Reshaping a nanobody against a Deinococcus DUF7007 protein

A negatively charged aspartate stands out in one loop of the target, a DUF7007 domain-containing protein from Deinococcus. The starting nanobody meets it with a serine and an arginine from its long CDR3 loop, while aromatic side chains rest on the target's helices. Every structure and binding outcome here comes from computation rather than measurement.

Target sequence: MGPDREELAPLPPQEVSPWGVVTFQEEVMPGVIFVETGSHGGYHLSPAVNERIPAPVRRANGYYEQDIEAALCAYFVPFPGANPTDVQVVLETQFPEIYAGIMRGDFKN

Starting nanobody: EVQLVESGGGVVQPGGSLRLSCAASGFYISGANMYWYRQAAGIERELIASISSDDEIKYADSVKGRFTISRDNSENTMYLQMNSLRAEDTGLYYCVKLESLRNRRRRFGFNVHWGQGTLVTVSS

Predicted structure:
Amino acid sequence: MGPDREELAPLPPQEVSPWGVVTFQEEVMPGVIFVETGSHGGYHLSPAVNERIPAPVRRANGYYEQDIEAALCAYFVPFPGANPTDVQVVLETQFPEIYAGIMRGDFKN
Amino acid sequence: EVQLVESGGGVVQPGGSLRLSCAASGFYISGANMYWYRQAAGIERELIASISSDDEIKYADSVKGRFTISRDNSENTMYLQMNSLRAEDTGLYYCVKLESLRNRRRRFGFNVHWGQGTLVTVSS
């Protein structure tokens, strides 16, 4: 019998993203894939990992744009290379209502 | 590449004024969203003012009506005019720029650039 936790399966390779045709992708940790298209990119979270993002913050398709939305997933699902201070600045400046909720403790897991 | 250099800090009496400058290089300030943060000893950093690429301006309640953010695109410099200064305004003031790093390979997709900070002391 497997572990008590839900099994995390690798995401299958994707040919298309919300930003266009995928030109490069790499799993940076289990269930978190960096995705690049022509001049844009972001992160694709497996359904299991995406469930760790609070529902008001969560993107239903599991895609988080690298310039701004990546801070949403990087805060709740920290991954290598995401500087916590930078993540907080992005949240505070670009998602002030979400950030205020975080500081108040509205998103308990 | 990207550099932000704050200046204009100093010691001032309560009720006084200071003008902070943030000289930018490595990018054009006219197309950027720019921010002022401050940090007092033992306290987390506070976002106090912002100016968007479209010149939309916002202030924290703690400074609204007393501080004015602006920029001079010809000098590639952002300013913070601080009036009616209070003791609680004492701290290190930073200018900040958000930048996404678009790399063709394996790059975390945003970066935050901080200046070195300029110290403001409001003391009687």

Residues are numbered sequentially along each chain, not by an antibody scheme. All substitutions are in the binder, and each mutant is compared with its parent, the best design up to that point.

1. Q: Is L98D good or bad for binding? A: Very bad, by prediction. Leu98 in CDR3 rests against target Gln94, and with aspartate there the binder has no reliable modelled placement. A charge probably sits poorly where a nonpolar side chain had been. The starting design remains the parent.

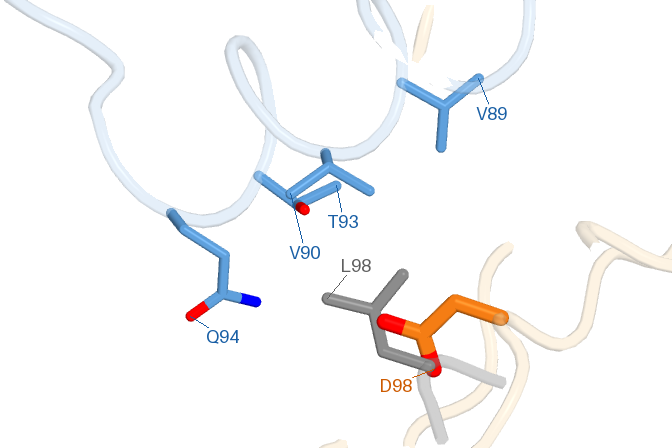
L98D, with the old side chain in gray, the new one in orange, and target Val89, Val90, Thr93 and Gln94 in blue. The close-ups each come from a single predicted structure, whose polar contacts are dashed; some don't hold up in repeat predictions, and the text doesn't count them.

2. Q: Relative to the parent, is the Y35F mutant a tighter or a looser binder? A: Neither; predicted affinity is about the same. Removing this CDR1 hydroxyl costs a hydrogen bond to target Gln94, but the ring still lies against target Thr93. Elsewhere, binder Arg107 gains links to target Glu26 and Tyr43. The hydroxyl seems dispensable, though Tyr35 stays.

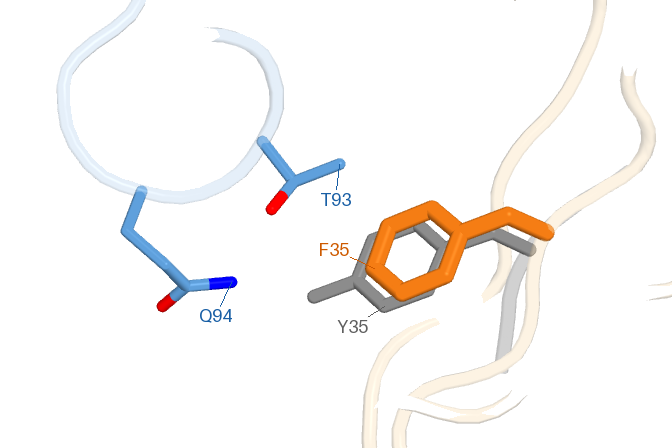
Y35F beside target Thr93 and Gln94.

3. Q: What's the verdict on S100I? A: Favourable: predicted binding improves. Ser100 in CDR3 hydrogen-bonds to target Asp67, whereas isoleucine leans on neighbouring Ile68, plausibly a better use of that nonpolar surface. Binder Arg107 also gains a salt bridge to target Glu26, while binder Phe110 slips off target Ala70 and Val87. This mutant becomes the parent.

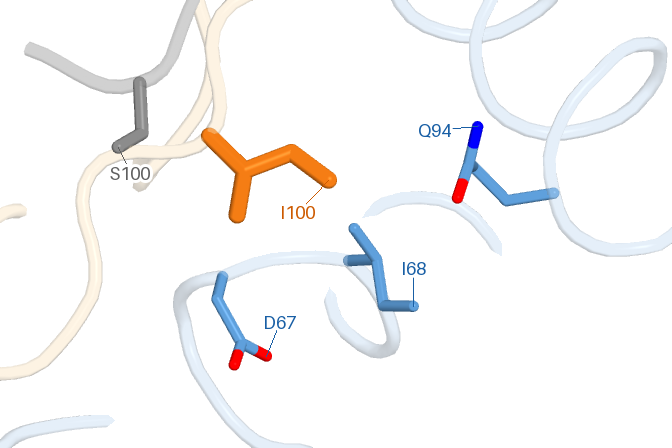
S100I with target Asp67, Ile68 and Gln94, the old binder laid onto the new pose.

4. Q: Would you expect F110W to help the binder engage the target? A: Yes, it is predicted to help. Phe110 in CDR3 touches target Ala71, Asp86 and Val90. Tryptophan gives up Asp86 but adds target Ile68 and Ala70, so its larger ring probably covers this hydrophobic patch better. The gain comes despite binder Tyr35 losing its hydrogen bond to target Gln94. F110W is carried forward.

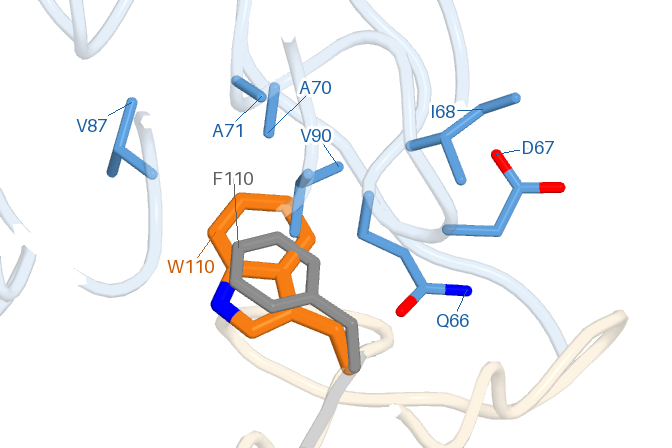
F110W among target Ile68, Ala70, Ala71 and Val90.

5. Q: True or false: G31E+R105P+F108P binds less tightly than the parent. A: False; it is predicted to bind more tightly. Position 31 in CDR1 has no lasting target contact before or after. In CDR3, Pro105 gives up arginine's salt bridge to target Glu36 and hydrogen bonds to Gly38 and Ser39, and nestles against target Phe34, Glu36, Ser39 and His40. Pro108 only grazes the surface, where phenylalanine lay on target Tyr43, Phe79, Gly81 and Ala82. The backbones of binder Leu101 and Arg106 now bond to target Gln66. The prolines may stiffen the loop in a useful shape, but no single substitution can be credited. All three are carried forward.

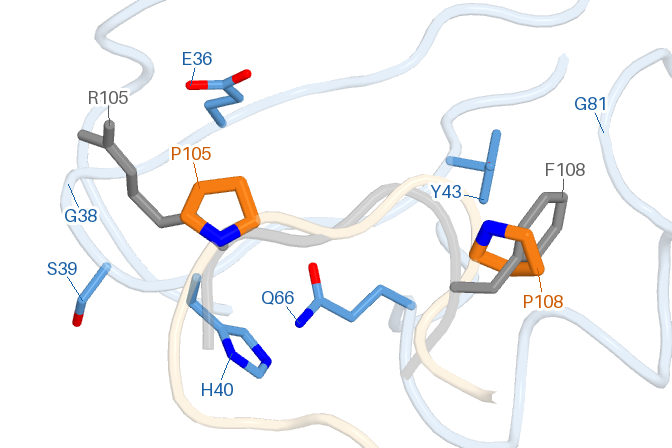
R105P and F108P with target Glu36, Ser39, His40, Tyr43, Gln66 and Gly81.

6. Q: How would you describe the impact of K58S on binding? A: Negative, according to the prediction. Neither lysine nor serine at this CDR2 position holds a contact with the target, so the contacts do not explain the loss. The parent keeps Lys58.

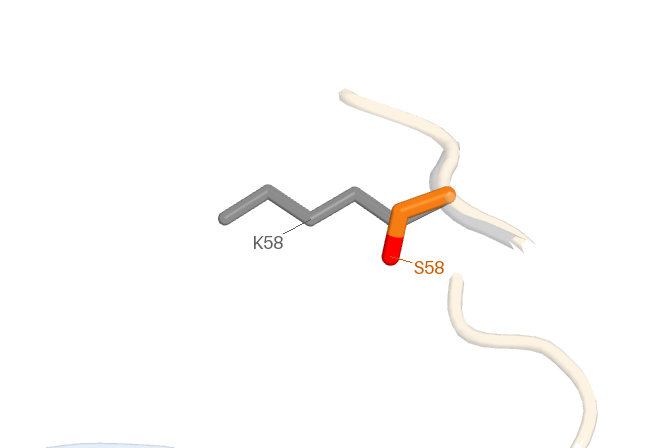
K58S, with no target residue close enough to be drawn.

7. Q: Good or bad for binding: N33F? A: Bad, as modelled. This CDR1 position has no persistent target partner with either side chain, yet CDR3 rearranges. Binder Leu101, Arg104 and Pro105 lose contacts with target Gln66, Ser39 and Phe34 respectively, while binder Arg102 picks up target His40. The bulky ring may disturb the loop indirectly. Asn33 stays.

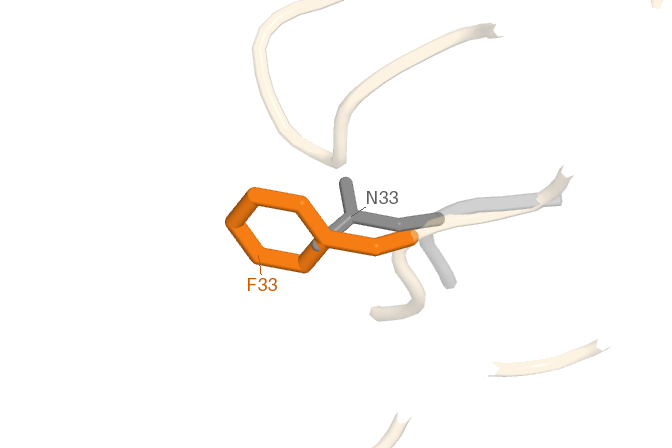
N33F, with no target residue near enough to show.

8. Q: Is the P105Q mutant a tighter or a looser binder than the parent? A: Looser, by prediction. Glutamine leaves proline's seat on target Phe34, Glu36, Ser39 and His40, and instead bonds through its backbone to target Gln66. Next door in CDR3, Arg104 trades target Ser39 for Thr37 and Gly38. A long polar side chain may suit this version of the loop less well than a compact one. Pro105 stays.

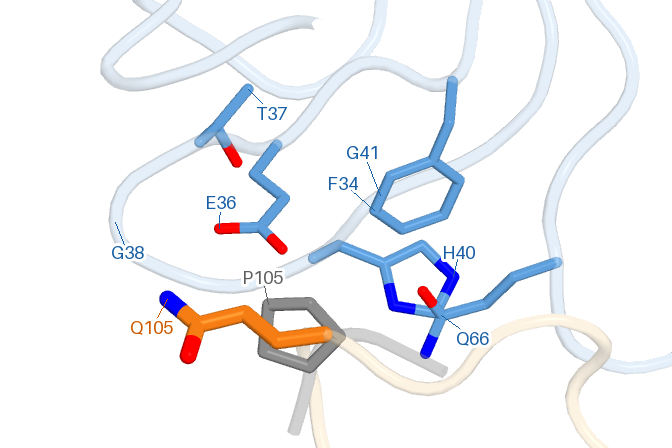
P105Q near target Phe34, Glu36, His40 and Gln66.

9. Q: What's the verdict on L98Y+R104G+R107T? A: Strongly unfavourable, with far weaker predicted binding. In the parent's CDR3, Leu98 touches target Gln94, the Arg104 backbone bonds to target Ser39 and Gln66, and Arg107 pairs with target Glu26 and Glu36. The mutant cannot be placed on the target with any certainty. Crowding at 98, extra flexibility at 104 and lost charge at 107 could each contribute. None is kept.

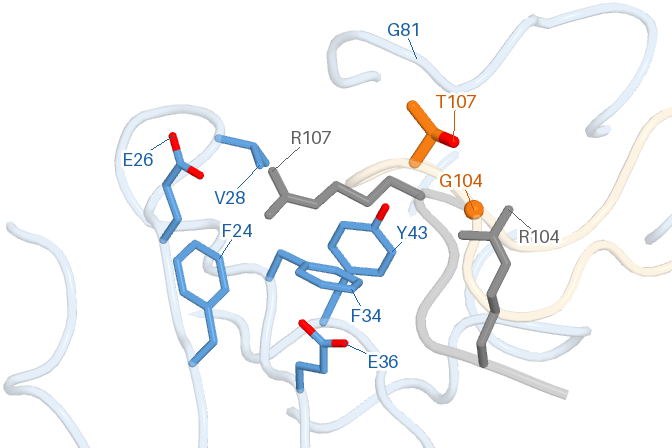
R107T and R104G with target Phe24, Glu26, Phe34 and Glu36.

10. Q: Would you expect P105H+R106H+W110I to help engagement? A: No, it is predicted to hinder it severely. The binder shifts on the target with these CDR3 substitutions. His105 merely brushes target Glu36, and the backbone at 106 switches from target Gln66 to Glu36. Ile110 keeps target Ala70 but leaves Asp67, Ala71 and Val90 for Gly81, Ala82, Asp86 and Val87. Losing the large ring may unseat the loop, though the histidines could share the blame. The parent stands.

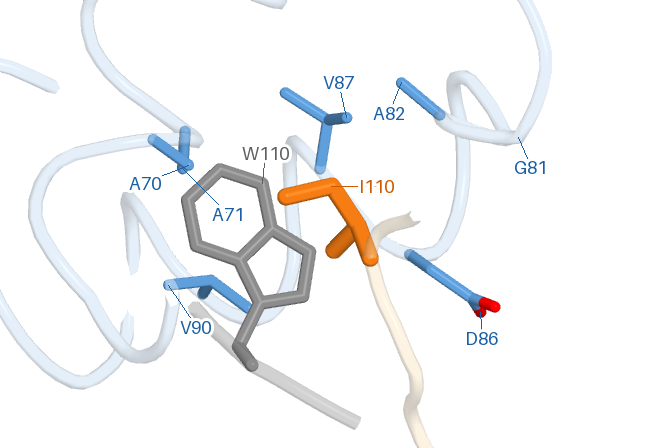
W110I with target Ala70, Ala71, Gly81, Ala82, Asp86, Val87 and Val90, the old binder laid onto the new pose.

11. Q: True or false: P105V binds less tightly than the parent. A: False; predicted binding is roughly equal. Like glutamine, valine exchanges proline's packing for a backbone bond to target Gln66, so that packing cannot be essential. Here binder Arg106 settles on target Phe24 and Phe34, perhaps compensating, while binder Arg102 loses its salt bridge to target Asp67. A compact nonpolar residue seems acceptable at this point in CDR3, but without a gain Pro105 stays.

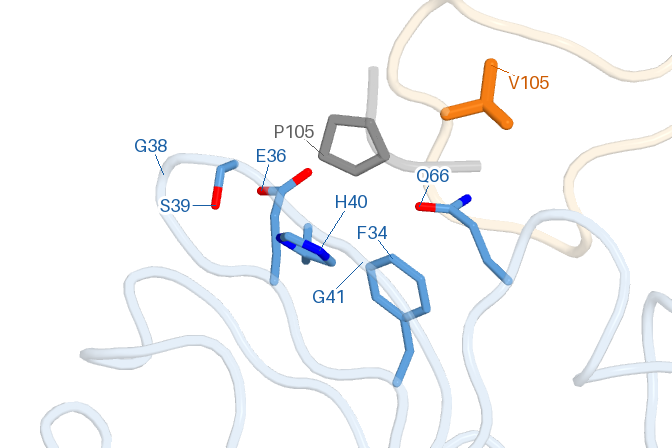
P105V near target Phe34, Glu36, Ser39, His40 and Gln66.

12. Q: How would you describe the impact of R102H+R106V+R107H? A: Negative, as computed. In CDR3, His102 still touches target Asp67 but forms no salt bridge, and Val106 keeps the backbone bond to target Gln66. His107 hydrogen-bonds to target Glu26 and lies on Phe34 and Tyr43, without arginine's salt bridges to Glu26 and Glu36. Histidine is mostly uncharged, so the mutant probably complements this acidic surface less well, although the substitutions' shares are unknown. The arginines stay.

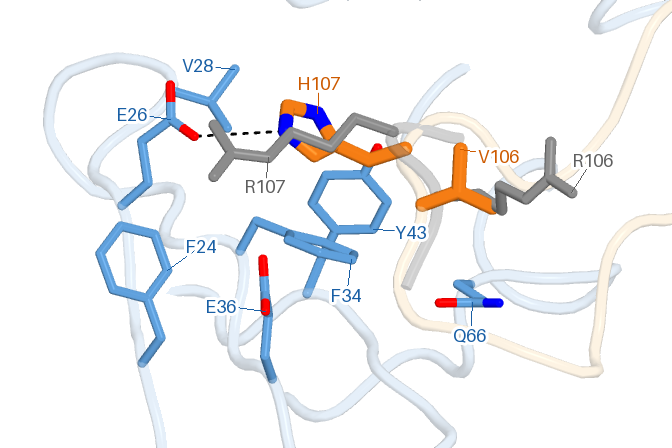
R107H and R106V with target Glu26, Phe34, Glu36, Tyr43 and Gln66.

13. Q: Is V112L good or bad for binding? A: Bad, by prediction. Both side chains at this late CDR3 position touch target Asp86 and Val89. However, the binder's framework Trp114 loses its contact with target Thr85 and its hydrogen bond to Asp86, suggesting that the longer leucine nudges it away. Val112 stays.

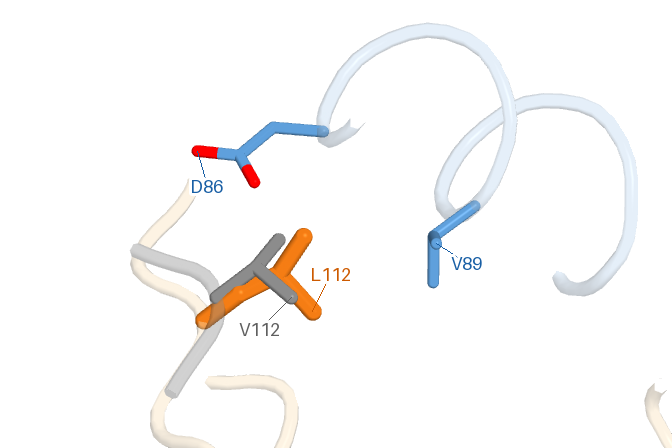
V112L beside target Asp86 and Val89.

14. Q: Relative to the parent, is R107L tighter or looser? A: Looser, as modelled. Arg107 in CDR3 lies along target Phe34 and forms salt bridges with Glu26 and Glu36, whereas leucine offers only a backbone bond to target Gln66. Binder Arg106 takes over the pairing with target Glu26, apparently without making up the loss. A long, positive side chain seems best placed at 107, and the parent keeps it.

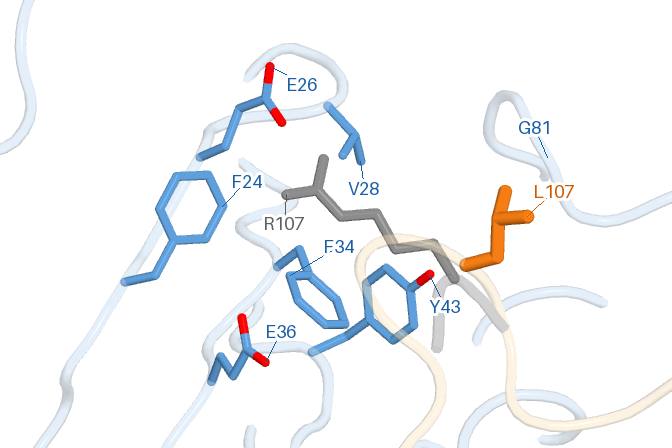
R107L with target Phe24, Glu26, Phe34 and Glu36.

15. Q: What's the verdict on G109Y? A: Very unfavourable, with much weaker predicted binding. Gly109 in CDR3 bonds backbone to backbone with target Gln66. Tyrosine loses that bond and presses against target Phe34, Gly41, Gly42, Tyr43 and Gln66, while binder Arg104 and Arg106 also lose their backbone bonds to Gln66. Having no side chain probably lets glycine hold the loop close, an advantage the new packing cannot replace. Gly109 stays.

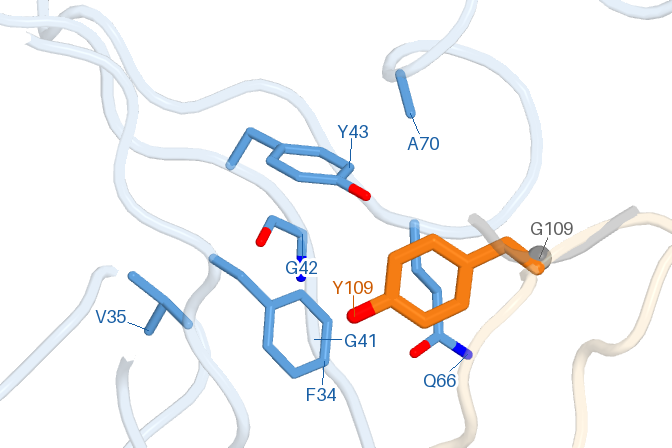
G109Y among target Phe34, Gly41, Gly42, Tyr43 and Gln66.

16. Q: Would you expect R106S to help the binder engage the target? A: No, predicted engagement seems unaffected. Serine loses arginine's packing against target Gln66 but keeps the backbone hydrogen bond, and binder Arg102 gains a backbone bond to target His40. This CDR3 position appears to work mainly through its main chain. The parent is unchanged.

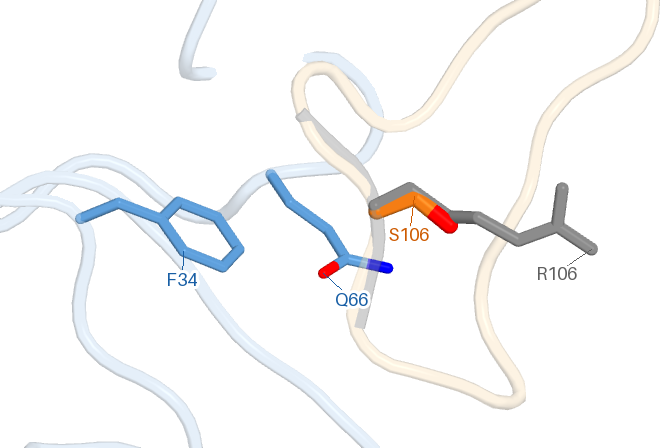
R106S beside target Phe34 and Gln66.

17. Q: True or false: L101I binds less tightly than the parent. A: True, according to the prediction. The backbone of Leu101 in CDR3 bonds to target Gln66, whereas isoleucine only skims target Asp67. Binder Arg102 loses its salt bridge to that aspartate and binder Arg104 its bond to target Ser39, though binder Asn103 gains bonds to target His40 and Asp67. Branching close to the backbone may bend the loop differently. Leu101 stays.

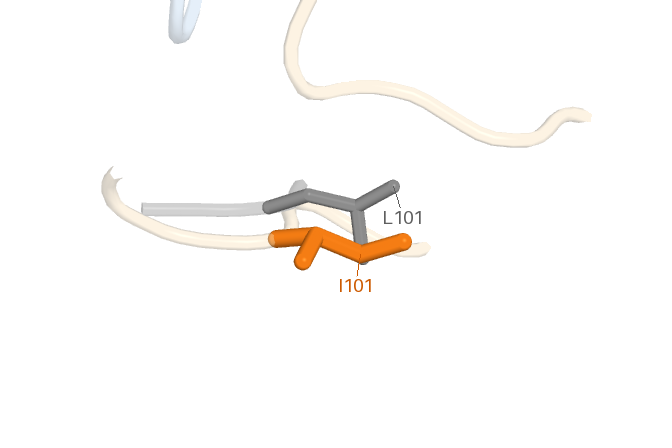
L101I, with no target residue within drawing distance.

18. Q: How would you describe the impact of R104T on binding? A: Negligible, as computed. Threonine at this CDR3 position loses the backbone bond to target Ser39, but keeps the one to target Gln66 and adds a side-chain hydrogen bond to it. The exchange may roughly balance, and the charge seems unnecessary here. The parent keeps Arg104.

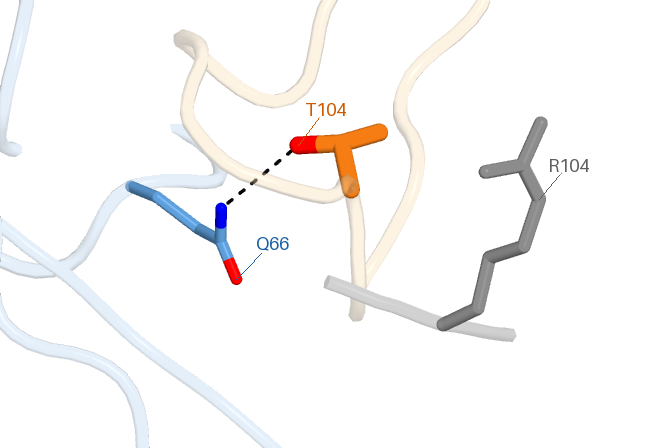
R104T beside target Gln66, the old binder laid onto the new pose.

The best design overall is mutant 5, which carries G31E+S100I+R105P+F108P+F110W. It is predicted to bind far better than the starting nanobody, and its interface is modelled with confidence.

Final sequence: EVQLVESGGGVVQPGGSLRLSCAASGFYISEANMYWYRQAAGIERELIASISSDDEIKYADSVKGRFTISRDNSENTMYLQMNSLRAEDTGLYYCVKLEILRNRPRRPGWNVHWGQGTLVTVSS

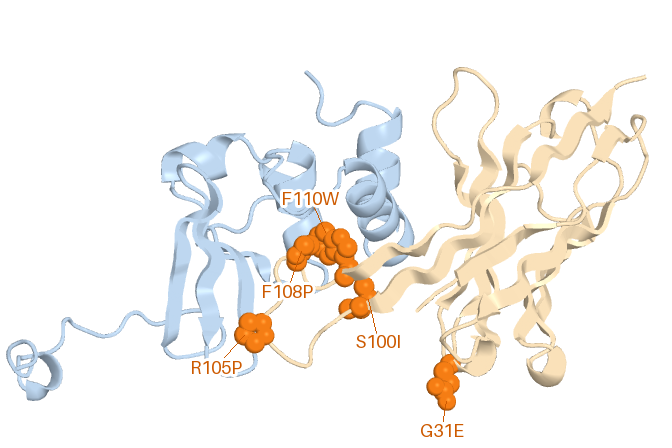
The whole final complex, with the target in pale blue, the binder in pale orange and the side chains that differ from the start as orange spheres.

Against this target, the predictions favour a CDR3 that combines hydrophobic packing, well-placed positive charge and close backbone contact. The packing comes from isoleucine at 100 against target Ile68 and a large aromatic, Trp110, over target Ala70, Ala71 and Val90. Binder Leu98 and Val112, with Tyr35, Tyr37, Leu47 and Trp114, cover the target's helical stretch from Thr85 to Gln94. Positive charge is best supported at binder Arg107, facing target Glu26 and Glu36. Binder Arg102 pairs with target Asp67, although one mutant loses that bridge at no apparent cost.

Target Gln66 gathers backbone hydrogen bonds from binder positions 101, 104, 106 and 109. Around it, the predictions favour leucine at 101, glycine at 109 and a compact proline or valine at 105, and they tolerate a small polar residue at 104 or 106. They argue against aspartate at 98, isoleucine at 101, loss of charge at 107, and added bulk at 109 or 112. Positions without direct target contact also call for care, since N33F and K58S each weaken predicted binding.